An arginine sits in a loop near the C-terminal end of UPF0251 protein A2X35_07580, from unclassified Elusimicrobiota, offering a binder both a positive charge to pair with and a long side chain to lie against. This protein is our target, and the binder is an antibody Fv.

The target sequence is: MTRPLKCRKITAEPRAYYFKPRAVPMCELEEVSLRLDEFQALKLSEVDGKEQAEAAAAMKISRQTFGNILASARRKIADAVVNGKALKIDCRLAGTKKA

The starting design is: VH: EVQLVQSGAEVKKPGESLKISCKGSGYNFEIAFMGWVRQMPGKGLEWMGDIVPLVQKTYYSEKFKVQVTISADKSISTAYLQWSSLKASDTAMYYCARGDVLSPRGLDYWGQGTLVTVSS VL: DIVMTQTPLSLSVTPGQPASISCRSSQSVVDSKGYTWFHWYLQKPGQSPQLLIYEASKRFEGVPDRFSGSGSGTDFTLKISRVEAEDVGVYYCMQDLQVPNTFGQGTKVEIK

Modelled complex:
Amino acid sequence: MTRPLKCRKITAEPRAYYFKPRAVPMCELEEVSLRLDEFQALKLSEVDGKEQAEAAAAMKISRQTFGNILASARRKIADAVVNGKALKIDCRLAGTKKA
Amino acid sequence: EVQLVQSGAEVKKPGESLKISCKGSGYNFEIAFMGWVRQMPGKGLEWMGDIVPLVQKTYYSEKFKVQVTISADKSISTAYLQWSSLKASDTAMYYCARGDVLSPRGLDYWGQGTLVTVSS
Amino acid sequence: DIVMTQTPLSLSVTPGQPASISCRSSQSVVDSKGYTWFHWYLQKPGQSPQLLIYEASKRFEGVPDRFSGSGSGTDFTLKISRVEAEDVGVYYCMQDLQVPNTFGQGTKVEIK
């Protein structure tokens, strides 16, 4: 039984900061975009193990702001994992690709 | 307050290497980009490239891509512009300038400039 | 590359009179979400460039309200309602929608 591909889009070269489920074609993927502050908060808290006060100081923001950013980051990761979405780390809003 | 402080003026000969620096303070250095802008004597502004220190992501103008290296040491909040072999045509003022990745407003804060003179 | 073309390249203005500088991009500097990646800078004699206007029309902190920006797509204008002696210098437009980011060639404003 031969099944044609639903999508033939040739994607741009893979980026170091893009994660996707293996079983989902690129053209069918929903994306979750992780902001750089969300990425930094995850790194400081979940990877580096810093307490919220120390991590907030490193980011030069209040502890409350840090908690909000971290909560947002955690929801986005959970959404991507649970719902099979691509996760993109936004390094820059524009100027990321050559025209 | 946001401040960008650049290393001092340099007088060099063709073929020598050089690394100039830009130290950022008063903001989250790792998640803002740091760019480099060249101004040749009596000329306009040329964007050379930039870096996002947290992820070490660099972007270059094709004109400068093989001529310079942009890097950052996030532990000391410092970005660098580096030549392996200077040419007389590299004589210029070099500015660092930063921008906010999250609330983009262009190059909103600038360093004082580093004058590089390359003469034989 | 997006080419930024300024007109005029030089402008001589009587103090207290208005001035207007135009900048045209070779293609749109508006992204798919409607954000305008266009900014104005002033480089006063002997100084670093400074941001005046971002996103075509928004004044940066500390910039006097005699400076205003307008335009969309590919055609942009910087206006100074009443030119003062401290406004002399070279004005640059800039786009940062695409790599490479590009500046206009500059408009020199002087007092006559």
């Amino acid at each position: 039984m031969t099944r044609p591909l639903k999508c033939r889009k040739i994607t741009a070269e893979p980026r170091a900061y893009y994660f996707k489920p293996r079983a989902v074609p690129m053209c069918e993927l929903e994306e979750v975009s992780l902001r750089l502050d969300e990425f930094q908060a995850l790194k400081l808290s979940e990877v580096d193990g810093k307490e919220q006060a120390e991590a907030a100081a490193a980011m030069k923001i209040s502890r409350q702001t840090f908690g909000n950013i971290l909560a947002s980051a955690r929801r986005k990761i959970a959404d991507a994992v649970v719902n099979g979405k691509a996760l993109k780390i936004d390094c820059r809003l524009a100027g990321t690709k050559k025209a | 307050e946001v401040q960008l402080v650049q290393s001092g003026a340099e007088v060099k000969k063709p073929g020598e290497s050089l690394k100039i620096s830009c130290k950022g303070s008063g903001y989250n250095f790792e998640i803002a980009f740091m760019g480099w802008v060249r101004q040749m004597p009596g000329k306009g502004l040329e964007w050379m490239g930039d870096i996002v220190p947290l992820v070490q992501k660099t972007y270059y103008s094709e004109k400068f891509k093989v001529q310079v290296t942009i890097s950052a040491d996030k532990s000391i909040s410092t970005a660098y512009l580096q030549w392996s072999s200077l040419k007389a045509s590299d004589t210029a003022m070099y500015y660092c300038a930063r921008g906010d990745v999250l609330s983009p407003r262009g190059l909103d804060y600038w360093g004082q400039g580093t004058l590089v003179t390359v003469s034989s | 590359d997006i080419v930024m073309t300024q007109t005029p390249l030089s402008l001589s203005v009587t103090p207290g009179q208005p001035a207007s500088i135009s900048c045209r991009s070779s293609q749109s500097v508006v992204d798919s979400k409607g954000y305008t990646w266009f900014h104005w800078y002033l480089q006063k004699p002997g100084q670093s460039p400074q941001l005046l206007i971002y996103e075509a029309s928004k004044r940066f902190e500390g910039v006097p309200d005699r400076f205003s920006g307008s335009g969309s797509g590919t055609d942009f204008t910087l206006k100074i309602s009443r030119v003062e002696a401290e406004d002399v210098g070279v004005y640059y437009c800039m786009q940062d929608l695409q790599v490479p980011n590009t500046f206009g060639q500059g408009t020199k404003v002087e007092i006559k």

That arginine is Arg92. Binder residues are marked HC or LC for the heavy or light chain and numbered sequentially along each, while unmarked residues belong to the target. Each variant is compared with the working design, the best one so far. All structures and binding effects here are computed, not measured.

Were the binder to carry HC p.Leu54His, replacing a leucine that rests on the target's Phe39 and Gln40, how would it fare? Likely far worse than the starting design. The variant has no reliable modelled pose, but a polar imidazole ring is plausibly a poor substitute for a greasy side chain beside Phe39.

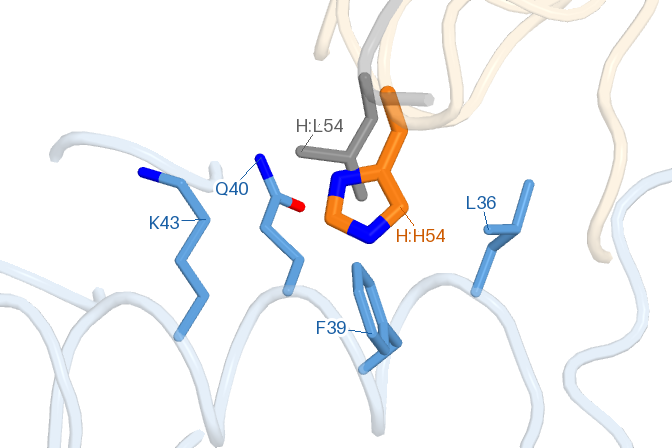
HC p.Leu54His is overlaid on the earlier pose, with the old side chain gray, the new one orange, and target residues Leu36, Phe39, Gln40 and Lys43 blue. Only one of the repeated predictions is pictured each time, with dashes for its possible hydrogen bonds; some don't hold up in repeat predictions, and the text doesn't count them.

Is predicted binding gained or reduced with HC p.Ile31His, where the isoleucine lies against Leu36, Asp37 and Gln40 on a target helix? Reduced, and sharply. The complex can no longer be placed with confidence. This stretch of helix may need a compact, branched hydrocarbon, which a flat polar ring cannot imitate.

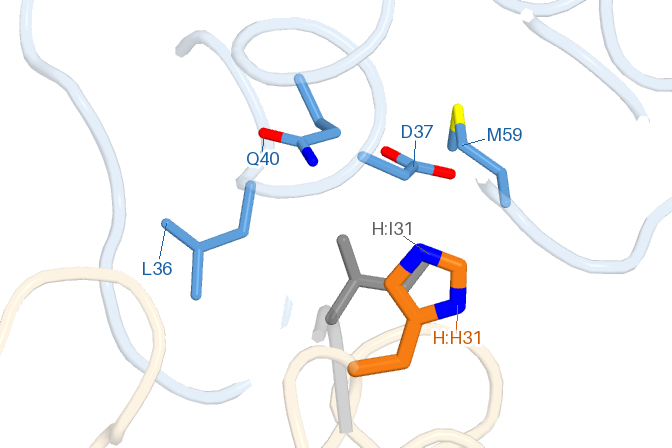
HC p.Ile31His is shown with the target's Leu36, Asp37, Gln40 and Met59.

HC Pro104 only grazes Leu93. Would HC p.Pro104Val help or hurt the modelled interaction? Neither, really, so the proline stays. Valine grazes the same residue, suggesting that either small nonpolar side chain serves at this edge of the interface.

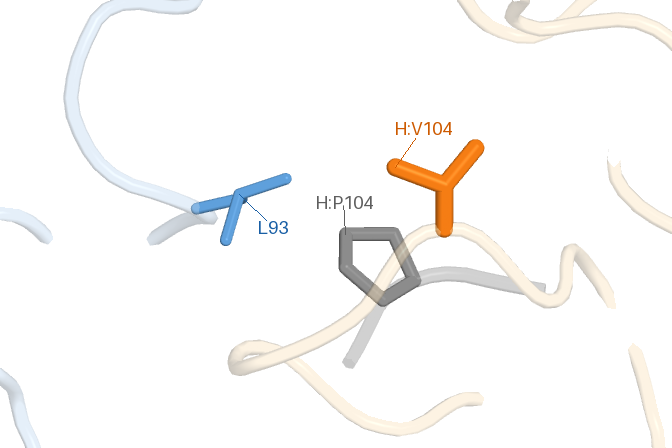
HC p.Pro104Val appears beside the target's Leu93.

Good or bad for predicted binding: LC p.Leu97Lys, at a leucine in faint contact with Ala94 and Gly95? Neither good nor bad, and the change is not kept. The lysine brushes Ala94, while HC Val55 loses its contact with Phe39. The position is probably exposed enough to leave a charge in water.

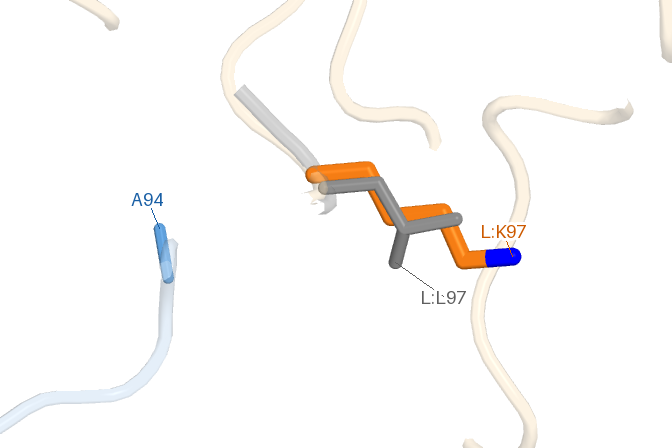
LC p.Leu97Lys appears beside the target's Ala94.

HC Val101 leans on Leu36, and LC Val99 just reaches Lys97 and Lys98. Is computed binding lower or higher after HC p.Val101Ser together with LC p.Val99Asp? Higher, and both changes enter the working design.

HC Ser101 makes a backbone-to-backbone hydrogen bond with Leu93, LC Asp99 forms a salt bridge with Arg92, and HC Lys57 now meets Cys91. The pair appears to secure the target loop through its main chain and its charge, though neither change can be credited alone.

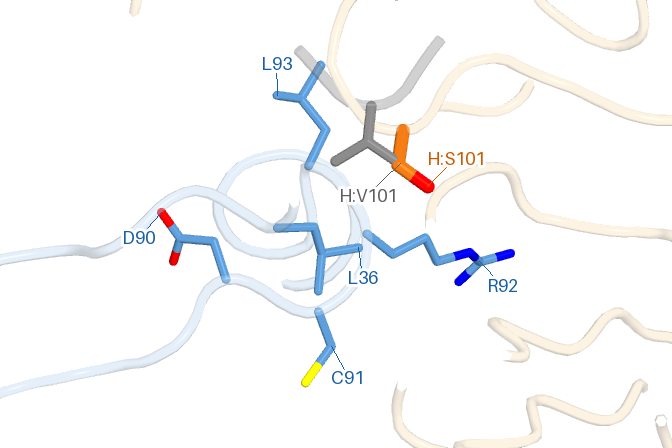
HC p.Val101Ser is shown with the target's Leu36, Cys91, Arg92 and Leu93.

How would the binder fare with HC p.Ile31Arg, giving up the isoleucine that touches Leu36, Asp37 and Gln40? Likely far worse than the working design. One can imagine arginine pairing with Asp37, but no trustworthy pose emerges. As with histidine, a larger polar side chain probably fits badly against the helix.

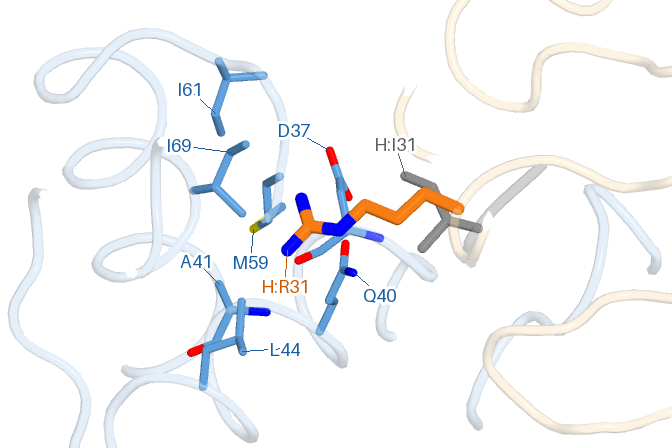
HC p.Ile31Arg is laid onto the earlier pose near the target's Asp37, Gln40, Leu44 and Met59.

HC Asp50 forms a salt bridge with Arg92, while HC Leu54 covers Phe39 and Gln40. Is binding expected to be gained or reduced with HC p.Asp50Trp plus HC p.Leu54Ser? Greatly reduced. With the pose uncertain, we can only reason from chemistry: one change swaps a charge partner for a bulky ring, and the other removes hydrophobic surface. Either or both could be responsible.

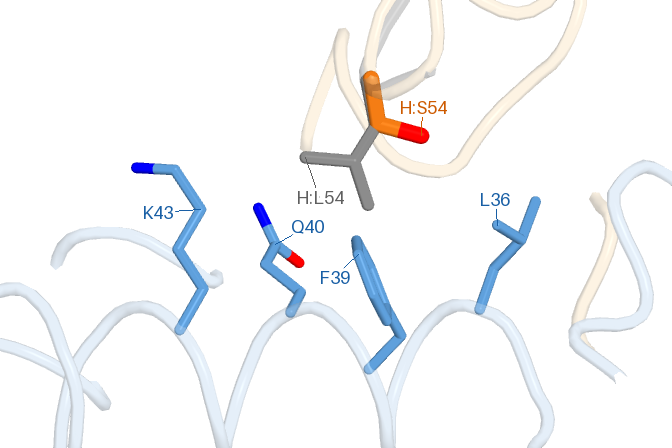
HC p.Leu54Ser is overlaid on the earlier pose with the target's Leu36, Phe39, Gln40 and Lys43.

HC Val55 sits against Tyr17 and Cys91 and makes a backbone hydrogen bond to Tyr17. Would HC p.Val55Leu help or hurt? Help, according to the prediction, and the change is carried forward.

The leucine touches Tyr17, Leu36 and Phe39, so its extra length seems to fill a hydrophobic patch better. The pose also shifts, which may contribute. HC Asp50 trades Arg92 for Arg15 as its salt-bridge partner, and HC Lys57 leaves Cys91. Arg92 loses HC Tyr59 but gains packing from HC Phe33 and a backbone hydrogen bond from LC Asp96.

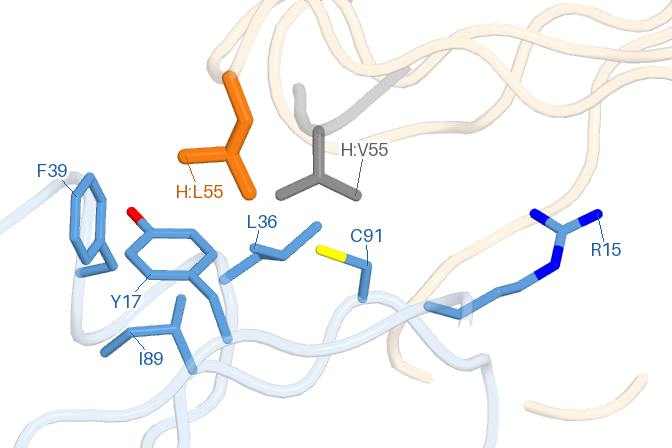
HC p.Val55Leu is shown among the target's Arg15, Tyr17, Leu36, Phe39, Ile89 and Cys91.

HC Asn28 hydrogen-bonds to Gln40 and rests on Met59, whereas LC Lys33 merely skims Ala94, Lys97 and Lys98. Is HC p.Asn28Glu with LC p.Lys33Tyr good or bad for modelled binding? Very bad. There is no dependable structure to inspect. The asparagine has more specific contacts to lose, making it the likelier cause, but this variant cannot separate the two changes.

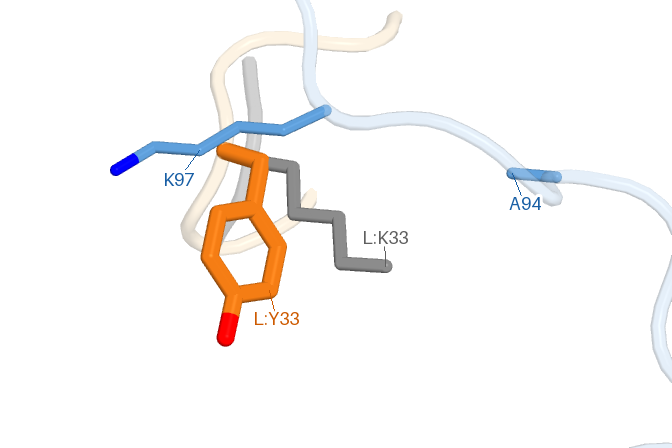
LC p.Lys33Tyr is laid onto the earlier pose beside the target's Ala94 and Lys97.

Is predicted binding lower or higher after HC p.Leu55Ile, which swaps the leucine on Tyr17, Leu36 and Phe39 for its isomer? Lower, so leucine stays. Isoleucine keeps Tyr17 and Phe39 and makes a backbone hydrogen bond to Tyr17, but misses Leu36. Elsewhere, LC Leu97 loses a backbone hydrogen bond to Arg92. Isoleucine and valine both branch next to the backbone, and this patch seems to prefer bulk farther out.

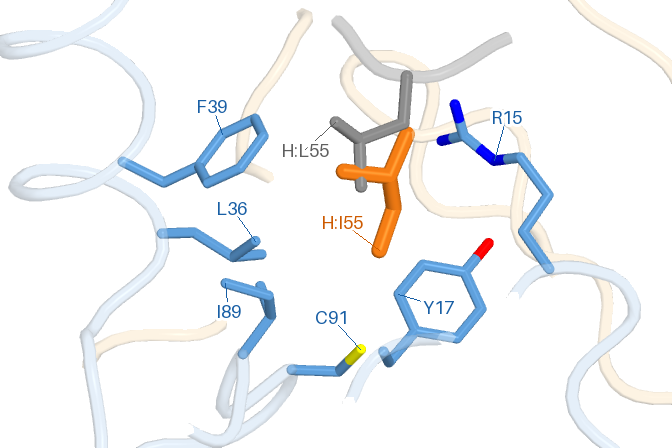
HC p.Leu55Ile is shown with the target's Tyr17, Leu36, Phe39 and Cys91.

In the working design, HC Phe33 lies against Cys91 and Arg92, and LC Asp99 now pairs with Arg15. Were the binder to carry HC p.Phe33Pro and LC p.Asp99Val, how would it fare? Likely worse.

The proline finds no lasting contact, and the pose moves. The valine touches Gly95 and shares a backbone hydrogen bond with it, but Arg15 also loses HC Asp50 and HC Tyr59, and LC Asp96 loses its bond to Arg92. Removing an aromatic face and a negative charge together probably leaves both arginines less well served.

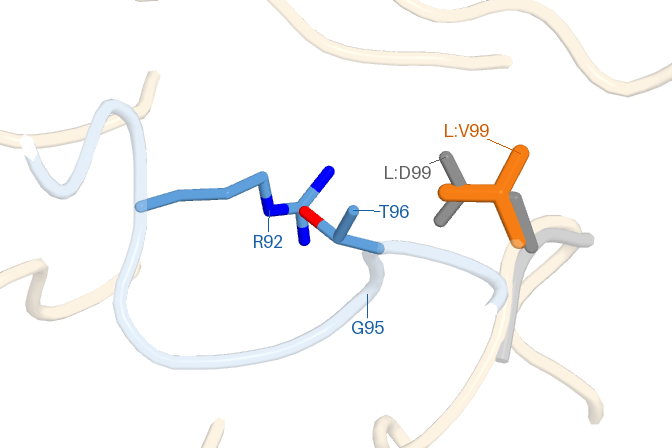
LC p.Asp99Val is shown with the target's Arg92, Gly95 and Thr96, the old binder laid onto the new pose.

HC Ile31 contacts Leu36, Asp37 and Gln40, and LC Tyr35 rests on Ala94. Is computed binding gained or reduced with HC p.Ile31Thr and LC p.Tyr35Asn? Reduced.

Threonine retains Leu36 and Gln40 but not Asp37, and the asparagine has no consistent partner. HC Asp50 regains its salt bridge with Arg92, while HC Leu102 leaves Arg35 and LC Leu97 loses its bond to Arg92. Both side chains shrink, so thinner packing at either site is a reasonable explanation.

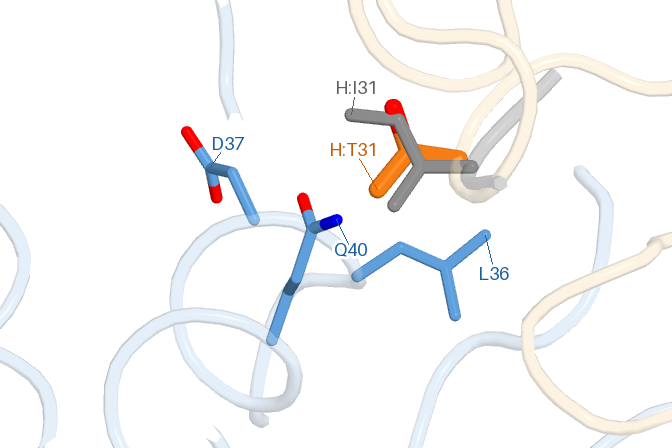
HC p.Ile31Thr appears with the target's Leu36, Asp37 and Gln40.

LC Asn101 makes no sustained contact with the target. Would LC p.Asn101Phe help or hurt the predicted interaction? Help, and the phenylalanine joins the working design.

Its ring lies against Arg92 and Ala94 in a shifted pose. HC Phe33 also reaches Ala94, and HC Asp50 switches from Arg15 to Arg92, making both a salt bridge and a packing contact. HC Tyr59 lets go of Arg15, and HC Leu102 of Arg35. The ring likely fills unused space, giving the arginine and its loop a broad surface to settle on.

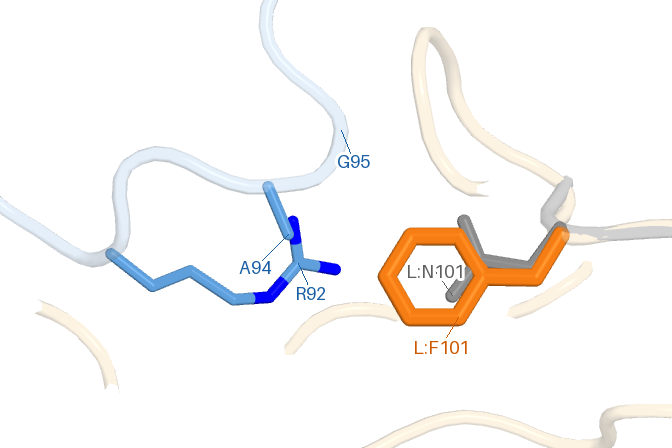
LC p.Asn101Phe is shown with the target's Arg92, Ala94 and Gly95, the old binder laid onto the new pose.

Good or bad for expected binding: HC p.Asn28His, replacing the asparagine that bonds to Gln40 and touches Met59? Bad, by a wide margin. No convincing pose remains. Histidine can form hydrogen bonds too, so the site may depend on the size and geometry of the small amide, which would also fit the earlier variant containing glutamate.

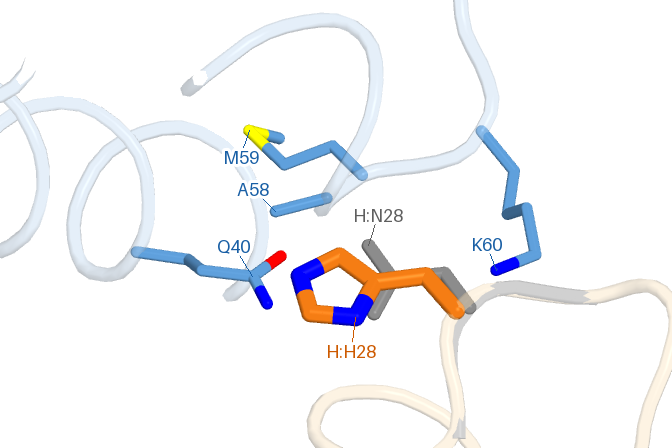
HC p.Asn28His is overlaid on the earlier pose with the target's Gln40, Ala58, Met59 and Lys60.

Is modelled binding lower or higher after HC p.Tyr27Trp, at a tyrosine that scarcely reaches Lys60? Essentially the same, and tyrosine is retained. Tryptophan makes the same glancing contact, so the larger ring apparently finds nothing more to hold.

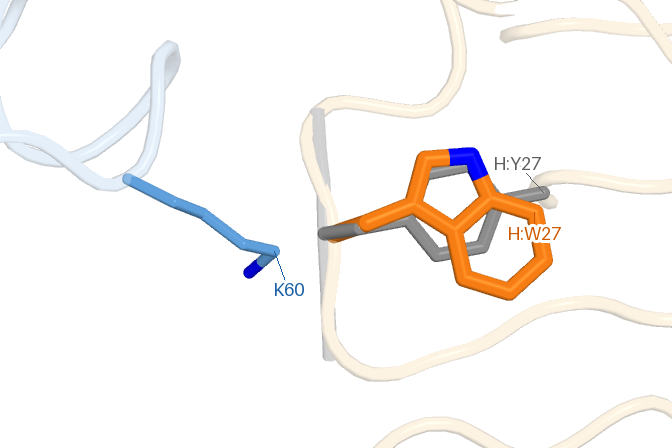
HC p.Tyr27Trp appears beside the target's Lys60.

HC Leu55 now nestles among Tyr17, Leu36, Phe39 and Cys91, with a backbone hydrogen bond to Tyr17, and LC Leu97 bonds backbone to backbone with Thr96. How would a binder carrying HC p.Leu55Glu and LC p.Leu97Trp fare? Likely far worse than the working design. Its placement is too uncertain to read contacts from. Burying a carboxylate in a hydrophobic patch is the natural suspect, although the bulky tryptophan may share the blame.

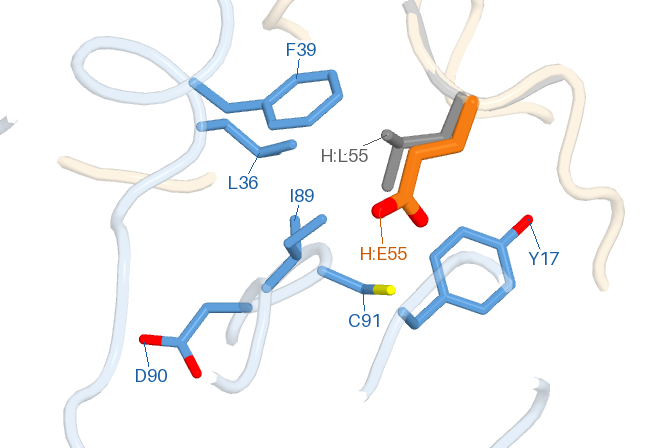
HC p.Leu55Glu is laid onto the earlier pose among the target's Tyr17, Leu36, Phe39 and Cys91.

Is predicted binding gained or reduced with HC p.Tyr59Asn, where the tyrosine flanks Arg92? Neither; it is about unchanged, and the working design stands. Asparagine still touches Arg92, while HC Val52 picks up Cys91 and LC Asp31 picks up Lys97. A ring seems dispensable here, perhaps because other residues already surround the arginine.

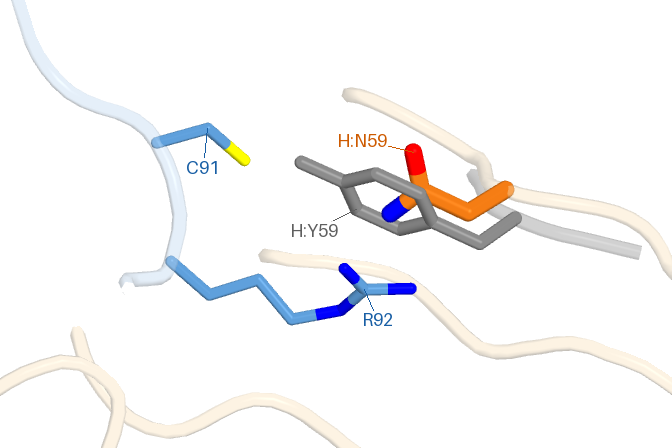
HC p.Tyr59Asn is shown with the target's Cys91 and Arg92.

The best design overall combines HC p.Val55Leu, HC p.Val101Ser, LC p.Val99Asp and LC p.Asn101Phe. It is predicted to bind far better than the start, with moderate confidence in the modelled interface.

Its sequence is: VH: EVQLVQSGAEVKKPGESLKISCKGSGYNFEIAFMGWVRQMPGKGLEWMGDIVPLLQKTYYSEKFKVQVTISADKSISTAYLQWSSLKASDTAMYYCARGDSLSPRGLDYWGQGTLVTVSS VL: DIVMTQTPLSLSVTPGQPASISCRSSQSVVDSKGYTWFHWYLQKPGQSPQLLIYEASKRFEGVPDRFSGSGSGTDFTLKISRVEAEDVGVYYCMQDLQDPFTFGQGTKVEIK

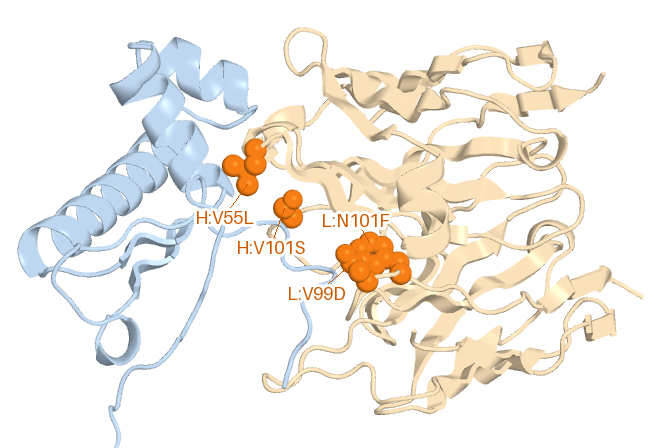
The whole final complex shows the target in pale blue, the binder in pale orange, and side chains that differ from the start as orange spheres.

So what does this target want from a binder? On its helical surface and neighbouring Tyr17, the predictions favor aliphatic side chains of the proper shape. That means HC Ile31 against Leu36, Asp37 and Gln40, HC Leu54 against Phe39 and Gln40, and HC Leu55, in preference to valine or isoleucine, among Tyr17, Leu36 and Phe39. Beside them, they favor the small amide of HC Asn28 bonding to Gln40.

Around Arg92, they favor negative charge from HC Asp50 and LC Asp99 together with aromatic surface from HC Phe33 and LC Phe101, though only the last of these is tested alone. The rest of the loop is held by LC Trp37 against Leu93 and Ala94, and by backbone hydrogen bonds from HC Ser101, LC Asp96 and LC Leu97.

The single changes tried at HC 27, HC 59, HC 104 and LC 97 make little predicted difference. What the predictions argue against is putting polar or charged side chains at HC 31, HC 54 or HC 55, enlarging HC Asn28, or stripping away the acids and phenylalanines that surround Arg92.